# Reading an antibody interface with a Dactylosporangium cupin

An arginine on one strand of the target, a cupin from Dactylosporangium, lay where the two chains of the starting antibody Fv met, touched by phenylalanines from the heavy chain and an aspartate from the light. Around it ran loops rich in acidic residues. All structures and binding outcomes described here were predicted by computation, and none was measured.

Target sequence: MRRIDATLTDLPNDSRLTGSVSGLHLAPPEDPQLHAYVVSFDAGGRTAWHAHERGQLLICTDGFGYVGTRDGHLIELKSGVSVWTDPGEEHWHGAGPQSTMTHVAVQTETPGSDSVRWLEPVASNPWDVQR

Starting Fv: VH: DVQLQESGPSLVKPSQTLSLTCSVTGDLVKAGAWSWIRKFPGNRLEYMGFVAGSGYADYNPSLKSRISITRDTSKNQYYLDLNSVTTEDTATYYCANFFLTYWGQGTLVTVSA VL: DIVLTQSPATLSVTPGNSVSLSCRASQSVDKNLHWYQQKSHESPRLLIKYASKLASGIPSRFSGSGSGTDFTLSINSVETEDFGMYFCQQDYSEPLTFGGGTKLEIK

Co-folded model of the target and the binder:
């Protein structure tokens, strides 16, 4: 048993992320199949569209944000809310327009394969498609 | 490790439903997403779609009106159903995982009267 | 749909020489471009993922480069086992699409 001692670092501003985003990889090196991340988004910060072969668990620990799918469905993230996205389901997640948001992301990787398919950036104001 | 194997008829008549099975070993169908791809005569590859272990599925828009991809997690299998086939559906059909890393051996299906 | 155009359609090479295969996308696919090899009577085999990342178990004589619309697969010192079909594939935009292929054959 050991404590994971690390701090969030700013993530590169590339096609995978919009706005200011910081992160930390938590997965222990002994299990290359397990991936866990702490991700913190500044207001309006968000991921691109993406999918995970084995699904993704999101656990919001602070702030306010959203998870959205291609059919326009939105789930509000706030402290204590958990969301499961299905294997292959295209989704995005990030902070709302006026709040930061921090979540843990957990997923697994198929041996010899990949963990995530990254797609196009999410357009401005994705929360405006809420129903 | 992960192995996929296609099975089903090699000959189907026009207007019928083409039905194939993919058997998966070395991984659980319920834990992932699983694809079908076909290769036409002349080496053209077409991605057909996938099904998740949960039953969530998504399809190539060109096939959406006549395709169904389903699974049975208790048998560790997933399935392709392609309705209203024509001779233009003659192809080698492959099953694969979501990232197209692991492929089955392929099965030739001929659509002929 | 994103069209992937591979060139040349056929490439003849003497073993030991190096070659480059081209794939062009009709619109940007960022780095979501993957390369497969398919030999006669075999299933496709992943060579390169995300434009430049070597897949597990693939010899280092294979390499990939490019981003956006123009991509290259390079084979340094072609071996007799490398002859066959090569396909590019994009997964940036639905539907996932494949290139028409390049046949690598002995000169």

Residues are numbered sequentially along each chain, without an antibody numbering scheme, and the arginine is target Arg117. Binder residues are labelled heavy or light. Each candidate was built on the baseline, meaning the best design up to that point, and compared with it.

## The heavy-chain loops around target Glu53 and Arg117

The first candidate changed the binder by heavy Ala33Val and light Tyr92Leu, and what followed was a large loss in predicted binding. Heavy Ala33 had rested against target Pro87 and shared a backbone hydrogen bond with target Glu53, while light Tyr92 had covered target Leu119 and Glu120. The candidate could not be placed reliably on the target. A branched valine may have crowded the loop, or leucine may have been a poor substitute for the broad ring, but the effects could not be separated.

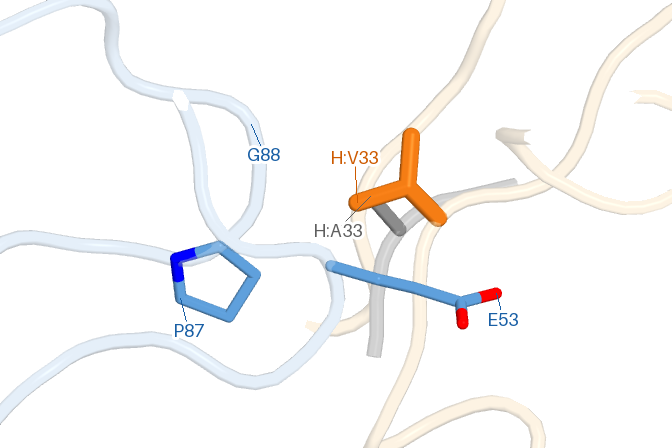
Heavy Ala33Val beside target Glu53, Pro87 and Gly88, with the old side chain gray, the new one orange and the target blue. Each close-up shows one of several predicted models, with close polar atoms joined by dashes; the description keeps to bonds found in a majority of the models.

Against the target, the heavy Asn97His candidate was predicted to perform worse than the baseline. Asparagine had hydrogen-bonded to target Glu53 and Ser113, linking separate loops. Histidine bonded to Glu53 and pressed against it but let go of Ser113, and heavy Asp27 ended up near the like charge of Glu53. The larger ring was probably less able to make that link.

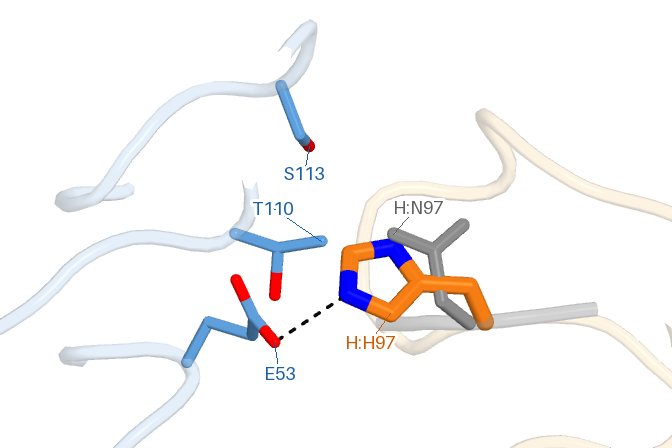
Heavy Asn97His with target Glu53, Thr110 and Ser113.

Next came heavy Phe98Ser with light Glu94Thr, whose modelled binding was far weaker than the baseline's. Heavy Phe98 had nestled among target Ala51, Glu53, Gly88 and Arg117, with backbone hydrogen bonds to Glu53 and Arg117. Light Glu94 had sat near another acid, target Glu90. No dependable complex emerged. Since threonine should have eased that repulsion, losing the ring was the likelier cause, though it was not tested alone.

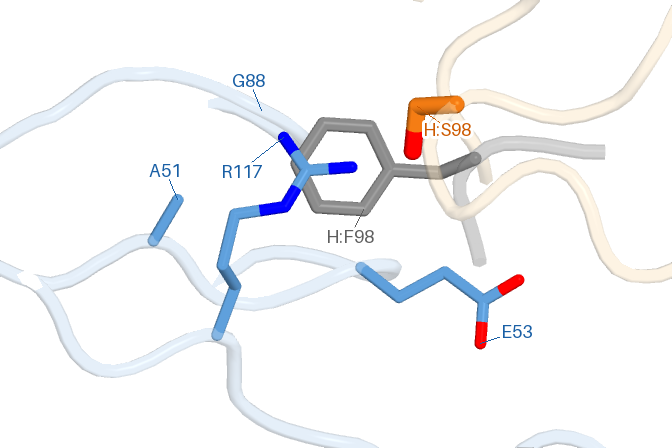
Heavy Phe98Ser among target Ala51, Glu53, Gly88 and Arg117.

Changing the binder by heavy Phe99Trp and light Tyr50Asn severely impaired predicted binding. Heavy Phe99 had lain against target Glu53 and the stretch from Asp114 to Arg117, and light Tyr50 had hydrogen-bonded to the backbone of target Val116. The candidate's position on the target was uncertain. Tryptophan may have been too bulky, asparagine too short to reach, or both.

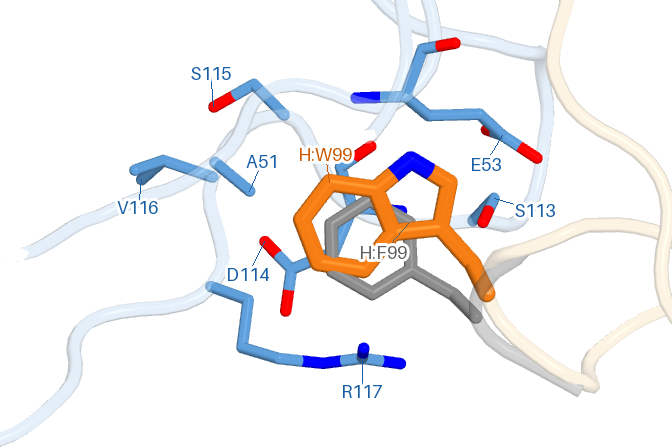
Heavy Phe99Trp, overlaid on the baseline's pose, near target Ala51, Glu53 and Ser113 through Arg117.

## Heavy CDR1 beside target Arg54, and neighbouring loops

The heavy Asp27Pro candidate performed better than the baseline in the prediction. Aspartate had formed a salt bridge with target Arg54, whereas proline made no lasting contact. Its neighbour, heavy Leu28, gained a backbone hydrogen bond to Arg54 instead. Proline restricts backbone rotation, so it may have favored a loop shape worth more than the salt bridge. This change was carried forward in the new baseline.

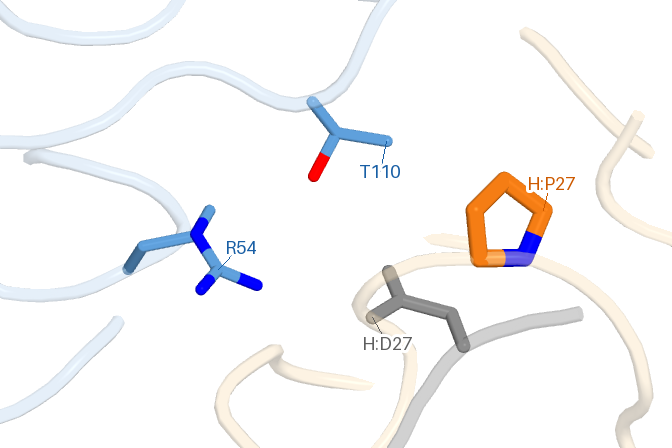
Heavy Asp27Pro with target Arg54 and Thr110.

For heavy Leu28Ile with light Asp91Tyr, computed binding was far weaker than that of the new baseline. Heavy Leu28 had leaned on target Arg54 as well as bonding to it, and light Asp91 had held target Arg117 in a closely fitted salt bridge. No trustworthy arrangement was found for the candidate. Replacing the arginine's charge partner with a large neutral ring was a plausible cause, but isoleucine could also have contributed.

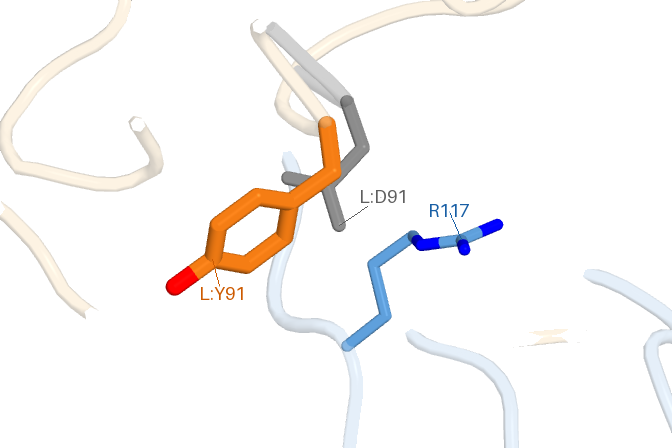
Light Asp91Tyr, overlaid on the baseline's pose, beside target Arg117.

The binder was then changed by heavy Ala31Ser, with no net effect on predicted binding. Alanine had only grazed target Glu53, Arg54 and Pro87, and serine added a hydrogen bond to Arg54. Polar groups give up water to bond with each other, which may explain why the new contact brought no clear gain. The baseline kept alanine.

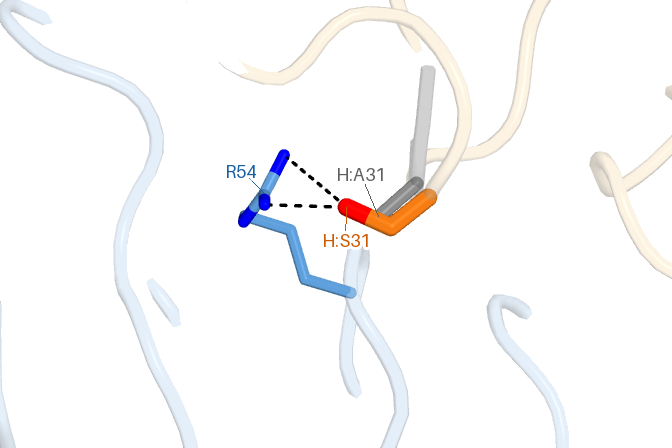
Heavy Ala31Ser beside target Arg54.

The candidate carrying heavy Leu28Glu and heavy Tyr102Arg was predicted to perform worse than the baseline. Leucine had engaged target Arg54, while tyrosine had bonded to the backbone of target Pro111 and rested on Gly112. Neither replacement kept a stable contact, even though glutamate could in principle pair with Arg54. The damage also spread: heavy Asn97 lost its bonds to target Glu53 and Ser113, and heavy Phe98 its backbone bond to Glu53.

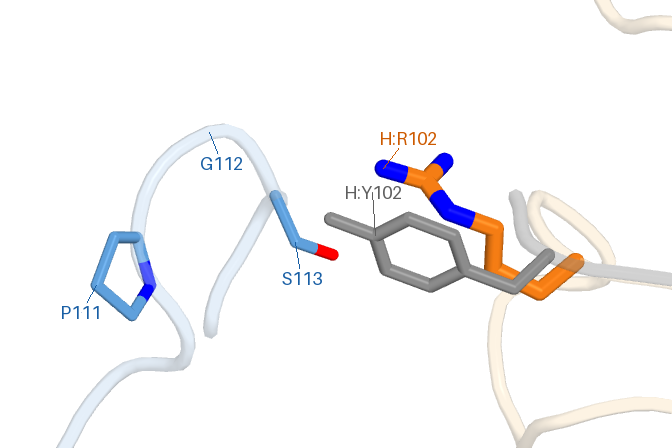
Heavy Tyr102Arg with target Pro111, Gly112 and Ser113.

The same positions were assessed as heavy Leu28Phe and heavy Tyr102Val, and modelled binding was far weaker than the baseline's. Phenylalanine still touched target Arg54 but lacked the backbone bond, and valine lost tyrosine's hold on target Pro111 and Gly112. The same bonds from heavy Asn97 and Phe98 disappeared again, suggesting that one or both of these flanking positions helped seat the centre of the interface.

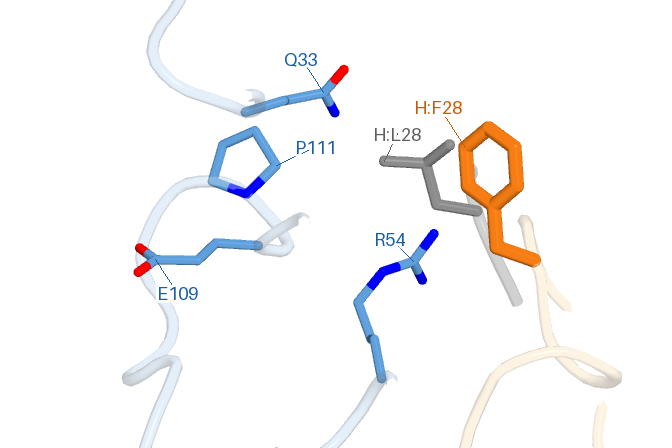
Heavy Leu28Phe with target Gln33, Arg54, Glu109 and Pro111.

## The target loops carrying Pro87 and Glu53

Introducing heavy Ala33Lys and heavy Phe98Lys brought a steep fall in predicted binding. Alanine had fitted against target Pro87, and phenylalanine had filled the space between target Ala51, Glu53, Gly88 and Arg117. The candidate found no convincing placement. Despite the acids nearby, long charged side chains probably suited one or both of these snug positions poorly.

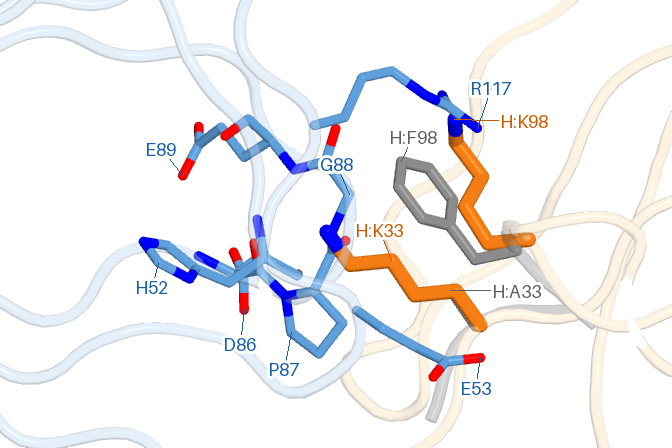
Heavy Ala33Lys and Phe98Lys, overlaid on the baseline's pose, near target His52, Glu53, Asp86 through Glu89, and Arg117.

Against the target, heavy Phe50Asp was computed to perform far worse than the baseline. The ring had lain on target Gly88, where the absence of a side chain lets a flat group approach the backbone. This change alone left no reliable complex. Aspartate presumably removed that packing while bringing negative charge toward an already acidic loop.

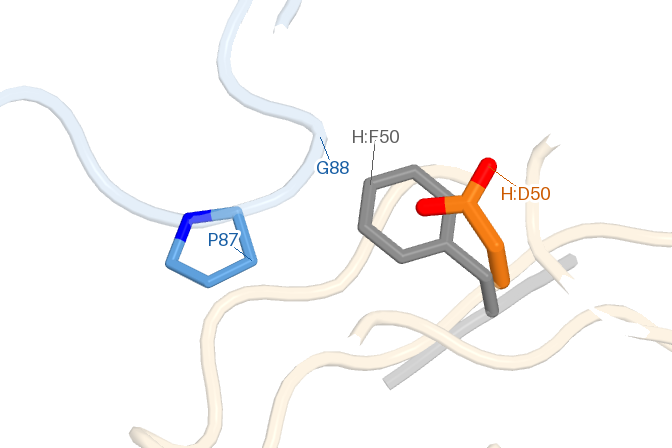
Heavy Phe50Asp beside target Pro87 and Gly88.

With heavy Ala31Arg, expected binding was on par with the baseline's. Alanine's glancing contacts gave way to a backbone hydrogen bond with target Arg54, and the change was not kept. Tolerance of both serine and arginine suggested that this position had room to spare and contributed little.

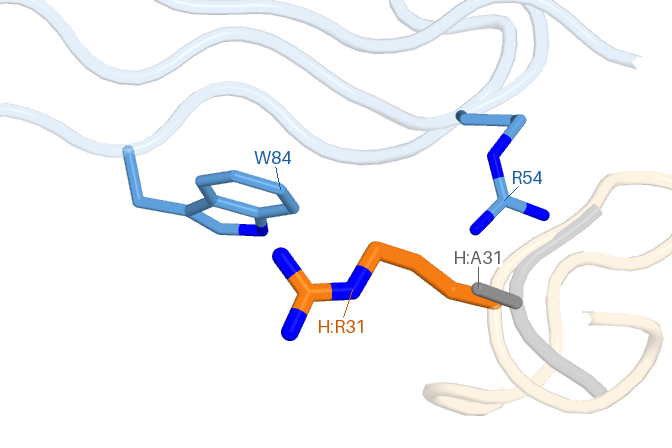
Heavy Ala31Arg with target Arg54 and Trp84.

The binder was next changed by heavy Asn97Asp, and a large predicted impairment followed. Aspartate kept the hydrogen bond to target Ser113, but set a negative charge beside target Glu53, to which asparagine had bonded. Heavy Phe98 also lost its backbone bond to Glu53, and light Tyr50 its bond to the backbone of target Val116. Asparagine and aspartate are nearly the same shape, so repulsion and the missing amide donor were the likely causes.

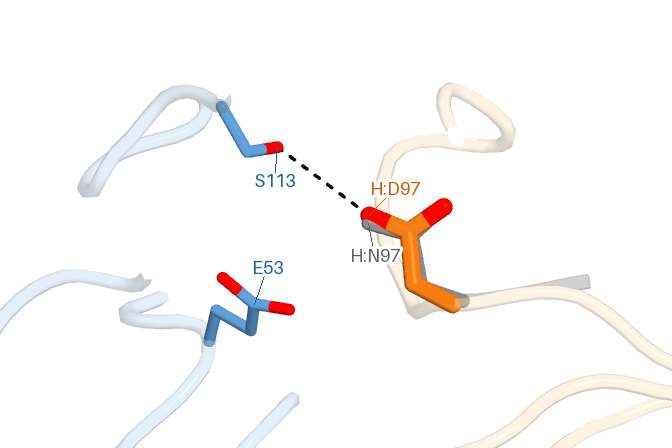
Heavy Asn97Asp with target Glu53 and Ser113.

## The light chain near target Glu90

The candidate with light Asp30Asn and light Glu94Lys was predicted to outperform the baseline. Light position 30 had no persistent target contact before or after. At light position 94, a glutamate close to target Glu90 became a lysine that lay against it, although no salt bridge was seen. Relief of repulsion was the natural reading, but both changes made the binder less negative and neither was isolated. Both were carried forward.

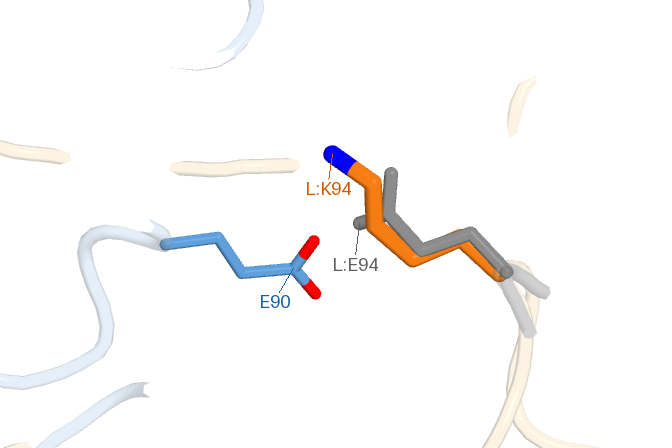
Light Glu94Lys beside target Glu90.

## Heavy CDR3 along target Asp114 to Arg117

When heavy Phe99Gln was assessed, its modelled binding was about level with that of the updated baseline. Phenylalanine had lain along target Glu53 and Asp114 through Arg117. Glutamine still touched Glu53, added a backbone hydrogen bond with it, and bonded to Arg117 and the backbones of Asp114 and Val116. Light Lys49 also settled against target Asp114. Polar contacts apparently made up for the lost ring, but the baseline kept phenylalanine.

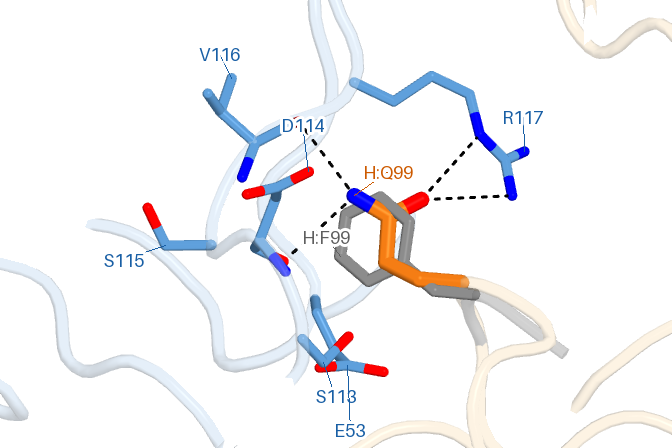
Heavy Phe99Gln with target Glu53 and Ser113 through Arg117.

## The whole interface

The best design combined heavy Asp27Pro with light Asp30Asn and Glu94Lys. Its predicted binding was far better than that of the starting Fv, and its interface was modelled with moderate confidence.

Final Fv: VH: DVQLQESGPSLVKPSQTLSLTCSVTGPLVKAGAWSWIRKFPGNRLEYMGFVAGSGYADYNPSLKSRISITRDTSKNQYYLDLNSVTTEDTATYYCANFFLTYWGQGTLVTVSA VL: DIVLTQSPATLSVTPGNSVSLSCRASQSVNKNLHWYQQKSHESPRLLIKYASKLASGIPSRFSGSGSGTDFTLSINSVETEDFGMYFCQQDYSKPLTFGGGTKLEIK

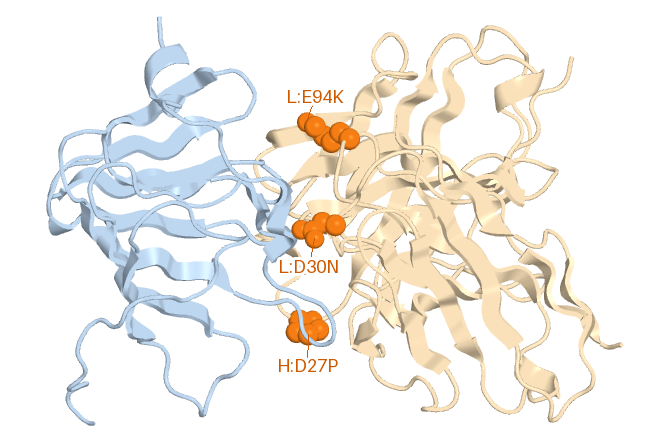
The final complex, with the target pale blue, the binder pale orange and the side chains that differ from the start shown as orange spheres.

At the centre of this site, the predictions favored a small neutral amide at heavy 97 to link target Glu53 and Ser113, and an aromatic ring at heavy 50 against target Gly88. Paired changes suggested, less directly, keeping a ring at heavy 98, a small side chain at heavy 33 and an acid at light 91 facing target Arg117. The same caution applied to keeping heavy Leu28 and the tyrosines at heavy 102, light 50 and light 92. Heavy 99 accepted either phenylalanine's packing or glutamine's hydrogen bonds, and heavy 31 was permissive.

Toward the edges, the predictions favored proline at heavy 27 and a less acidic light chain, with lysine facing target Glu90. They argued against placing acids beside target Glu53 or the loop from Asp86 to Glu90, and against answering the target's negative charge with lysines in closely packed positions.